# Fitting a nanobody to the sheet of CyaY

How does a binder grip a surface where greasy, polar and charged groups lie side by side? It must shield the hydrocarbon from water without stranding polar atoms. The site here, mostly β-strand, belongs to the iron-sulfur cluster assembly protein CyaY from Burkholderiaceae. Nothing below is measured: every structure and every effect on binding is a prediction.

Target sequence: MTESEFHERSEAALQALERAVDESDAGVDCSRSGSVLTLELENDTKLIVNTQLPMRQIWVAARSGGYHFAYDESGGRWLDTRDGTELFAAVSRLLSEQGGQAVAL

Starting nanobody: QVQLVESGGGLVQAGGSLRLSCAASGSIFRLNIAGWYRQAPGKQRELVAAIDPRGVAAYADSVKGRFTLSRDNAKNTVYLQMNSLKPEDTAVYYCNVFSPENYWGQGTQVTVSS

In silico complex, binder last:
């Protein structure tokens, strides 16, 4: 994946996450600064989503640790490099676990 | 609170080498992605190298082949070996841990003279 393709695809993913969070009824505040997306939960904890060009990855930092997603060309989506979980499913799970209420993005 | 302390910066001539260290006050590197960033005067801070919890490292194109990032979880320390240094590598180098608290070190100056 070229640098330009990475920027385009990762930006699309971050924008899609922003829209999904804004449309959810989960009380999650979304803010964006460049390549960094911050999801703040009502319990004053947060998830950080960032893009990492050197690895061609999207990174998610949660209380439980760091998660890494690589682009799957065949499916056109971002998958966890360890277990294959899709990005939105993973973020939904992490928000649900950390916030103590169900979140479906 | 976790604190990150960088060391190993200094003045070096072009073509020389430096080894930067980042020590953490807790066992933060085992679960988290660690990175080195740099900021030259008047420029934005940029990612230079990062290493994940499994020990897989990646590098910015400008330093690939010259810099090596490693970690020692037993010592809660990450290292950046910088070889074949160039004047454009002159910057303040910051250690970072990518976590919800987003920990940063205070920075260490690297100056490469021509």
């Amino acid at each position: 994946m070229t640098e330009s393709e990475f920027h385009e695809r990762s930006e699309a993913a971050l924008q899609a996450l922003e829209r999904a969070v804004d449309e959810s009824d989960a009380g999650v505040d979304c803010s964006r600064s460049g390549s960094v997306l911050t999801l703040e939960l009502e319990n004053d904890t947060k998830l950080i989503v960032n893009t990492q060009l050197p690895m061609r990855q999207i990174w998610v930092a949660a209380r439980s640790g760091g998660y890494h997603f690589a682009y799957d060309e065949s499916g056109g989506r971002w998958l966890d490099t360890r277990d294959g979980t899709e990005l939105f499913a993973a973020v939904s799970r992490l928000l649900s676990e950390q916030g103590g209420q169900a979140v479906a993005l | 609170q976790v604190q990150l302390v960088e060391s190993g910066g200094g003045l070096v001539q072009a073509g020389g080498s430096l080894r930067l260290s980042c020590a953490a006050s807790g066992s933060i590197f085992r679960l988290n992605i660690a990175g080195w960033y740099r900021q030259a005067p008047g420029k934005q801070r940029e990612l230079v190298a990062a290493i994940d919890p499994r020990g897989v490292a990646a590098y910015a194109d400008s330093v690939k082949g010259r810099f090596t990032l490693s970690r020692d979880n037993a010592k809660n320390t990450v290292y950046l070996q910088m070889n074949s240094l160039k004047p454009e590598d002159t910057a303040v180098y910051y250690c970072n841990v990518f976590s919800p608290e987003n920990y940063w070190g205070q920075g260490t100056q690297v100056t490469v003279s021509s």

Numbering is sequential along each chain, not by an antibody scheme. Substitutions are always in the binder, and each design is compared with the working design, the best so far.

## L31F

Does L31F make the binder bind the target better?

Result: No, predicted binding stays about the same. Leu31, in CDR1, forms a backbone-to-backbone hydrogen bond with target Gly66, and phenylalanine keeps it. The ring finds no additional partner, and the starting design stays.

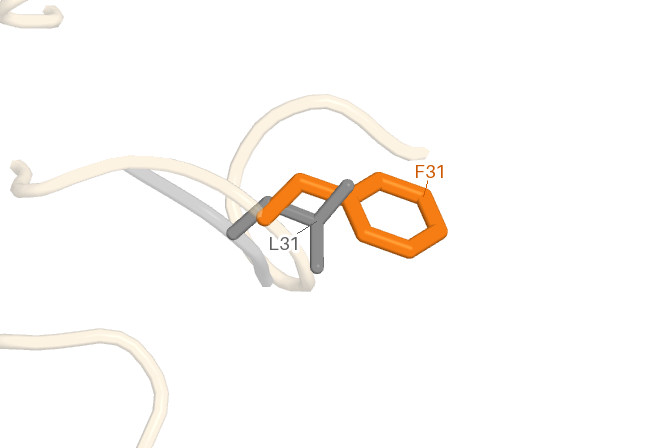
L31F, with no target residue near enough to draw; close-ups show old side chains in gray, new ones in orange and target residues in blue. Dashes in these pictures mark polar contacts in a single prediction; the discussion ignores those that don't recur across predictions.

## N32D/R54N

Is binding preserved in the N32D/R54N variant?

Result: No, it is predicted to fall, and no reliable pose emerges. Asn32 in CDR1 only grazes target Gly65 and Gly66, while Arg54 in CDR2 rests against target Arg82. Both substitutions make the binder more negative, but their effects cannot be separated.

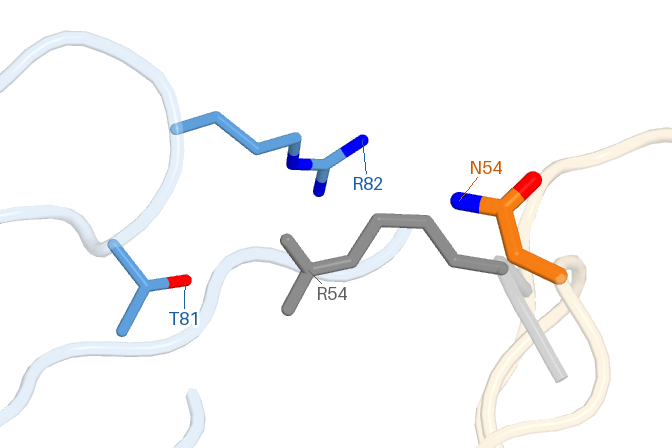
R54N near target Thr81 and Arg82, laid onto the earlier pose.

## I51V/F98L

How does I51V/F98L affect the thermodynamic favourability of binding?

Result: It goes down in the model, leaving the placement uncertain. Ile51 in CDR2 has no consistent target contact, whereas Phe98 in CDR3 lies against target Ile48, Asn50, Trp59, Val60 and Ala61. Losing that broad ring is the likelier cause.

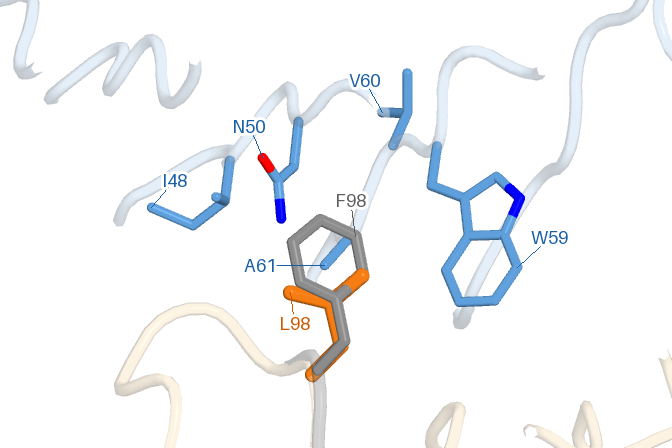
F98L with target Ile48, Asn50, Trp59, Val60 and Ala61.

## I33P

Would you keep the I33P variant or drop it?

Result: Drop it; predicted binding suffers, with no convincing pose. Ile33 in CDR1 sits against target Trp59 and His68. Proline reaches less far and constrains the backbone, so it probably fits these rings poorly.

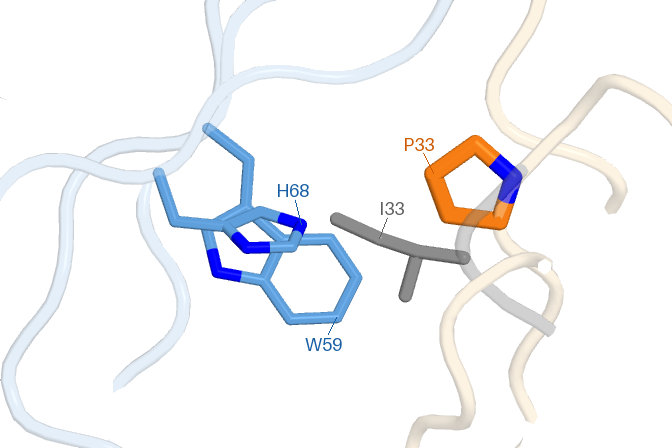
I33P with target Trp59 and His68.

## L31K/R54N

Does L31K/R54N strengthen binding?

Result: Yes, predicted binding rises greatly, and this becomes the working design. Lys31 keeps the backbone bond to target Gly66, lies along Gly65 and adds a hydrogen bond to the backbone of Arg63. Asn54 only brushes target Arg82, and binder Asp52 gains a hydrogen bond to target His68.

Lysine's long, polar-tipped chain plausibly suits exposed backbone, while removing Arg54 may ease repulsion from target Arg82. Neither substitution can claim the credit alone.

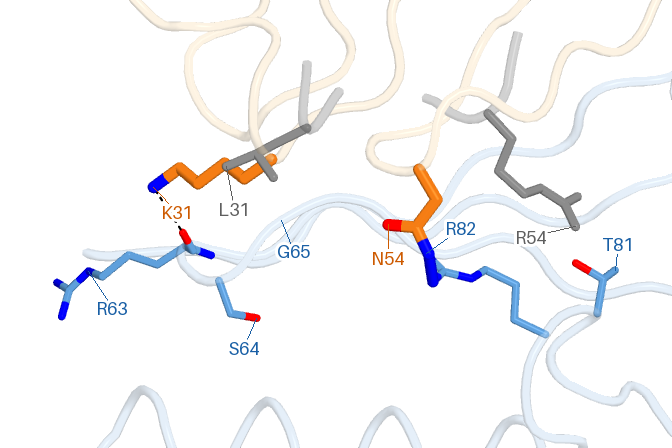
L31K/R54N with target Arg63, Ser64, Gly65, Thr81 and Arg82.

## F98Y

Does binding survive F98Y?

Result: No, it is predicted to drop sharply. Tyrosine keeps most of Phe98's packing, loses that against target Ile48, and hydrogen-bonds to target Asn50 and the backbones of Ile48 and Trp59. Extra bonds need not pay: stripping water from the hydroxyl and making room for it may cost more.

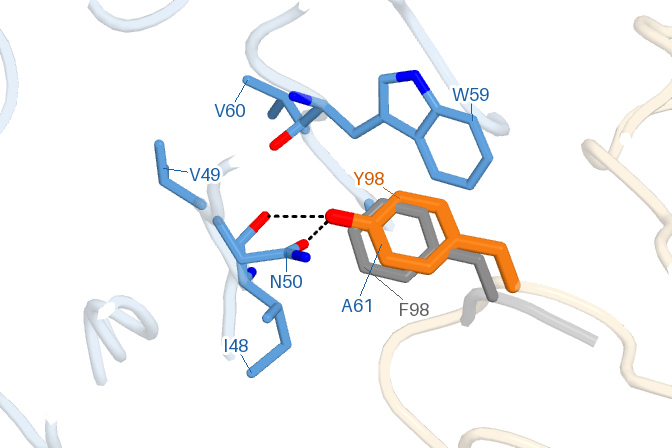
F98Y with target Ile48, Val49, Asn50, Trp59, Val60 and Ala61.

## I33F/Y59F

What does I33F/Y59F do to the favourability of binding?

Result: The computed favourability falls steeply. Phe33 retains isoleucine's contacts with target Trp59, Gly66 and His68 and adds Tyr67, but binder Lys31 leaves target Gly65. Binder position 59, in CDR2, skims target Pro54 and Met55 with either ring. Bulk at 33 may displace CDR1, though Y59F could contribute.

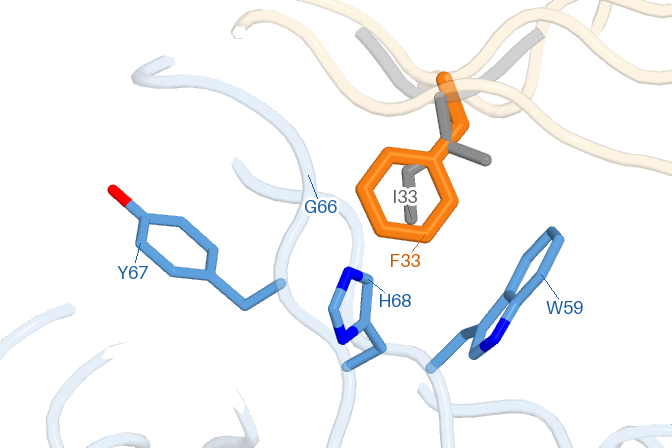
I33F with target Trp59, Gly66, Tyr67 and His68.

## F98G

Should F98G be kept or dropped?

Result: Drop it; expected binding is far weaker, and no pose is dependable. Glycine removes the whole ring that covers the target around Trp59, and probably loosens CDR3 too.

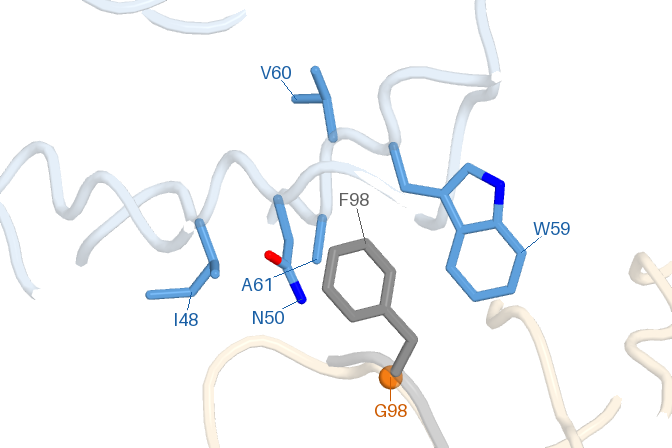
F98G laid onto the earlier pose, with target Ile48, Asn50, Trp59, Val60 and Ala61.

## A58F

Does A58F make the binder hold the target better?

Result: Yes, predicted binding goes up, so A58F joins the working design. Ala58 in CDR2 touches only target Met55; phenylalanine also reaches Gln57 and His68. Binder Asp52 now packs against His68 as well. The ring seems to fill space that a methyl group leaves open.

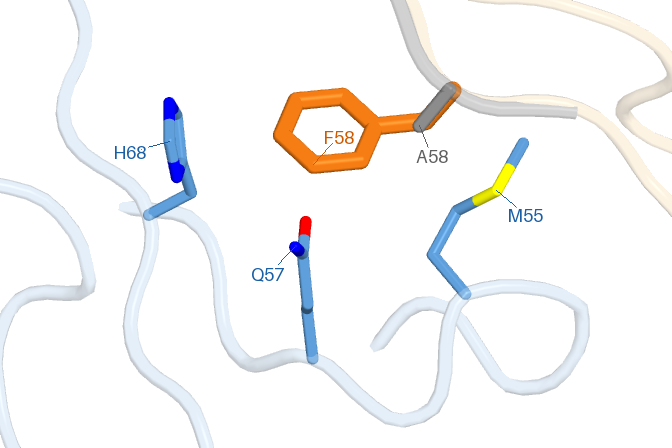
A58F with target Met55, Gln57 and His68.

## N54R/F98M

Is binding maintained with N54R/F98M?

Result: No, modelled binding is greatly reduced, without a trustworthy pose. Arginine returns a positive charge to where Asn54 now rests on target Arg82, and flexible methionine replaces the flat Phe98 ring. Either could be responsible.

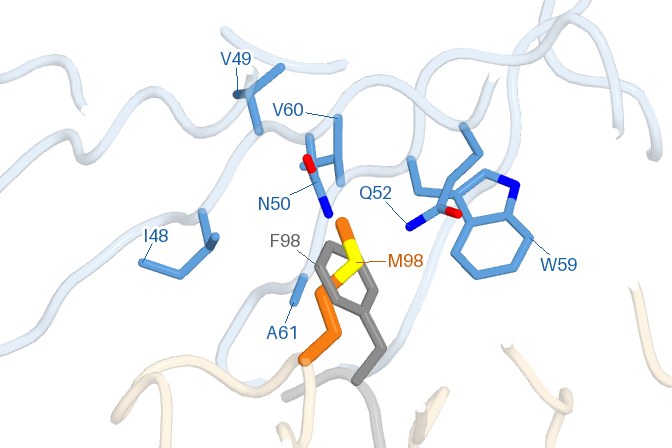
F98M with target Ile48, Val49, Asn50, Gln52, Trp59, Val60 and Ala61.

## S99M/P100Q

How is the favourability of binding affected by S99M/P100Q?

Result: It is predicted to fall a long way, and the placement becomes unclear. In CDR3, Ser99 grazes target Ile48 and Ala61, while Pro100 nestles against target Lys46, Ala61 and Ala62. Two longer, floppier residues may spoil the loop shape that presents Phe98.

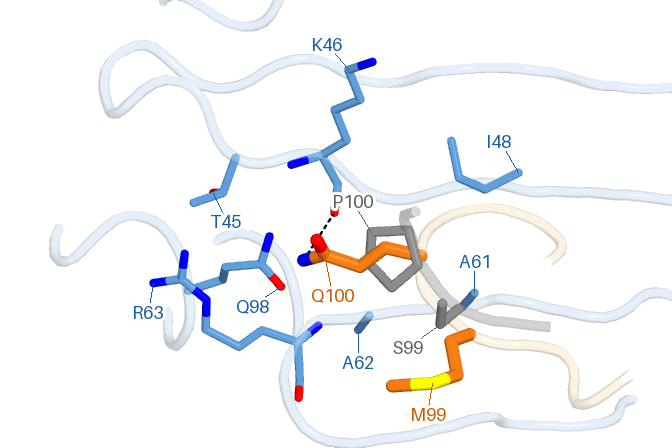
S99M/P100Q with target residues including Lys46, Ile48, Ala61 and Ala62.

## F98W

Would you keep F98W?

Result: Drop it; predicted binding suffers badly. The pose shifts, with tryptophan retaining target Trp59 and Ala61 but leaving Ile48, Asn50 and Val60 for Gly66 and a backbone hydrogen bond to His68. In the binder's framework, Tyr37 loses its hydrogen bond to target Gln52, and Leu47 leaves target Gln52 and Trp59. The double ring appears too large for phenylalanine's place.

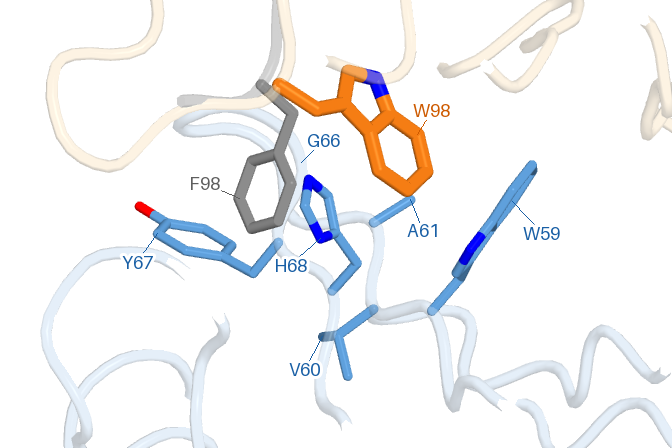
F98W with target Trp59, Val60, Ala61, Gly66, Tyr67 and His68, the old binder laid onto the new pose.

## V56I

Does V56I improve binding?

Result: No, computed binding is about level, and the working design stands. Val56 in CDR2 hardly meets target Arg82, and isoleucine makes no lasting contact. An extra carbon at this fringe apparently has nothing to cover.

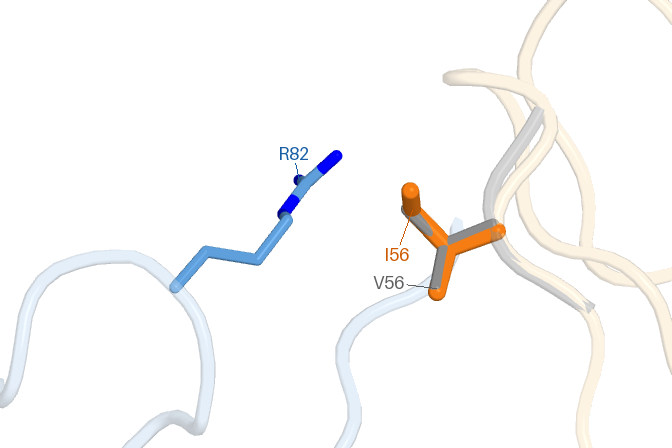
V56I with target Arg82.

## K31R/F58V

Is binding preserved with K31R/F58V?

Result: No, it is predicted to be much weaker. Arg31 keeps the backbone bond to target Gly66 but trades Gly65 and the Arg63 hydrogen bond for contact with Ser64. Val58 reaches target Met55 but not Gln57 or His68, and binder Leu47 loses target Gln52. Both positions give up contacts, so the blame may be shared.

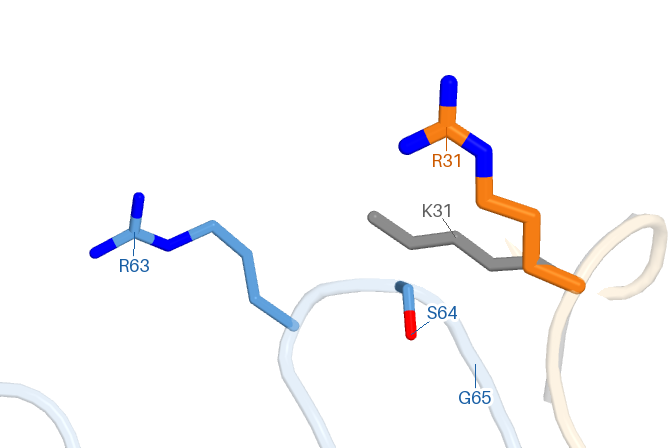
K31R with target Arg63, Ser64 and Gly65.

## D52E

How does D52E change the favourability of binding?

Result: It drops sharply in the prediction. Like Asp52 in CDR2, glutamate packs against and hydrogen-bonds to target His68 and forms a salt bridge with target Arg82. Yet binder Lys31 loses target Gly65 and Gly66, and binder Leu47 loses target Gln52. Accommodating one more methylene seems to push the binder out of register.

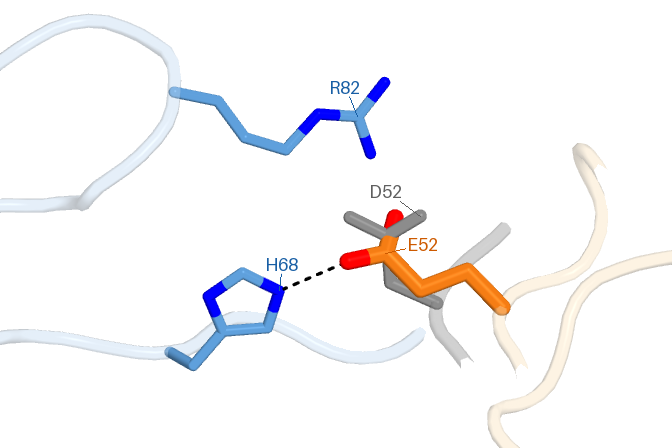
D52E with target His68 and Arg82.

## N32L/D52T

Would you keep or drop N32L/D52T?

Result: Drop it; expected binding is far poorer, with no settled pose. Threonine lacks the charge for Asp52's salt bridge to target Arg82, and leucine puts hydrocarbon beside the backbone of target Gly65 and Gly66. The lost charge is a plausible cause, but it is not isolated.

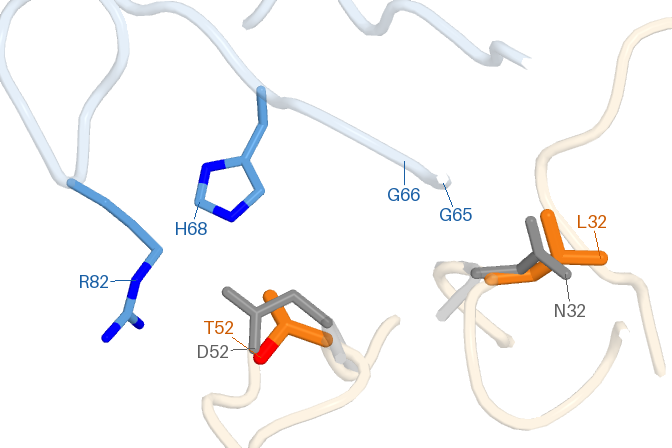
N32L/D52T laid onto the earlier pose, with target Gly65, Gly66, His68 and Arg82.

## K31Y/S99V

Does K31Y/S99V give better binding?

Result: No, predicted binding is much worse, and the pose is unresolved. Tyrosine may be unable to copy Lys31's reach to the target Arg63 backbone, while branched valine may crowd the CDR3 turn beside target Ile48 and Ala61.

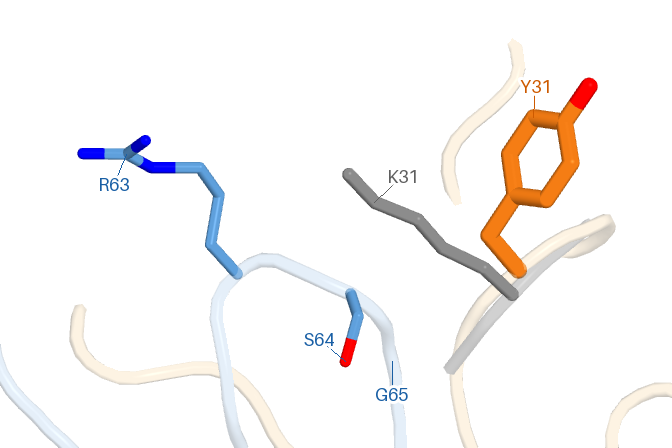
K31Y laid onto the earlier pose, with target Arg63, Ser64 and Gly65.

## P53D/F98G

Does binding hold up with P53D/F98G?

Result: No, it is computed to fall heavily, with no credible placement. Pro53 in CDR2 only skims target Gly66. F98G was already very damaging alone, so this design says little about Asp53, except that it offers no rescue.

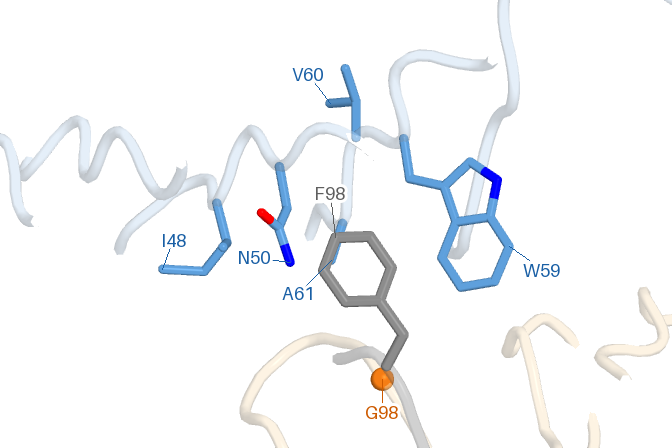
F98G laid onto the earlier pose, with target Ile48, Asn50, Trp59, Val60 and Ala61.

## F58H/F98R

What happens to the favourability of binding with F58H/F98R?

Result: It is predicted to fall steeply, and the binder sits differently. Arg98 abandons the patch around target Trp59 to hydrogen-bond with Gln52 and touch Pro54. His58 keeps target Met55 but swaps Gln57 and His68 for Arg56. A charge probably suits Phe98's largely nonpolar patch poorly, though both substitutions may matter.

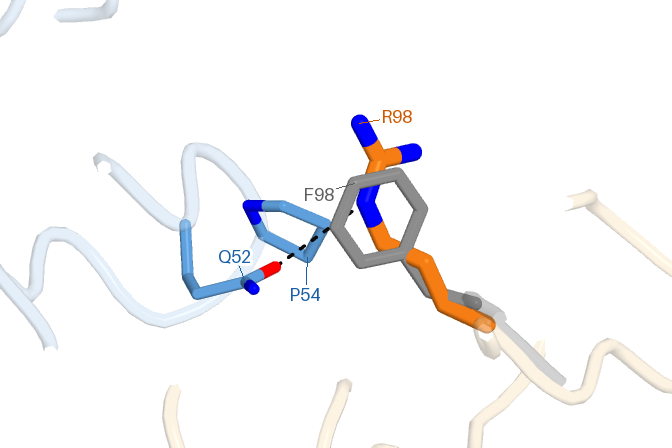
F98R with target Gln52 and Pro54, the old binder laid onto the new pose.

## What the predictions favor

The best design carries L31K/R54N/A58F. It is predicted to bind far better than the starting nanobody, through a confidently modelled interface.

Final sequence: QVQLVESGGGLVQAGGSLRLSCAASGSIFRKNIAGWYRQAPGKQRELVAAIDPNGVAFYADSVKGRFTLSRDNAKNTVYLQMNSLKPEDTAVYYCNVFSPENYWGQGTQVTVSS

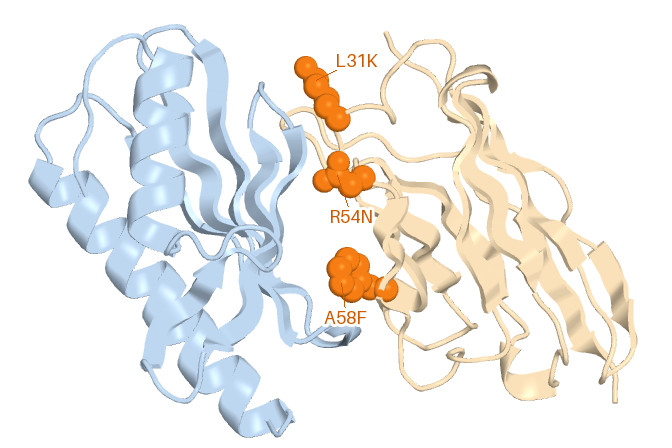
The final complex, with the target pale blue, the binder pale orange and side chains that differ from the start as orange spheres.

The predictions favor a closely fitted nonpolar core around target Trp59, supplied by binder Phe98, Ile33, Leu47 and Ala50, with Pro100 against target Ala61 and Ala62. A second phenylalanine, at binder position 58, spans target Met55, Gln57 and His68.

Around that core, they favor polar groups of suitable reach: a short acid at binder position 52 for target His68 and Arg82, and Tyr37 for target Gln52. Lysine at 31, facing the target backbone from Arg63 to Gly66, and neutral asparagine at 54, beside target Arg82, are supported as a pair.

They argue against replacing Phe98, putting proline at 33 or lengthening Asp52 and, less certainly, against bulk at 33 or changes to Ser99 and Pro100. Added hydrocarbon that touches nothing, as at 31 or 56, brings no predicted gain.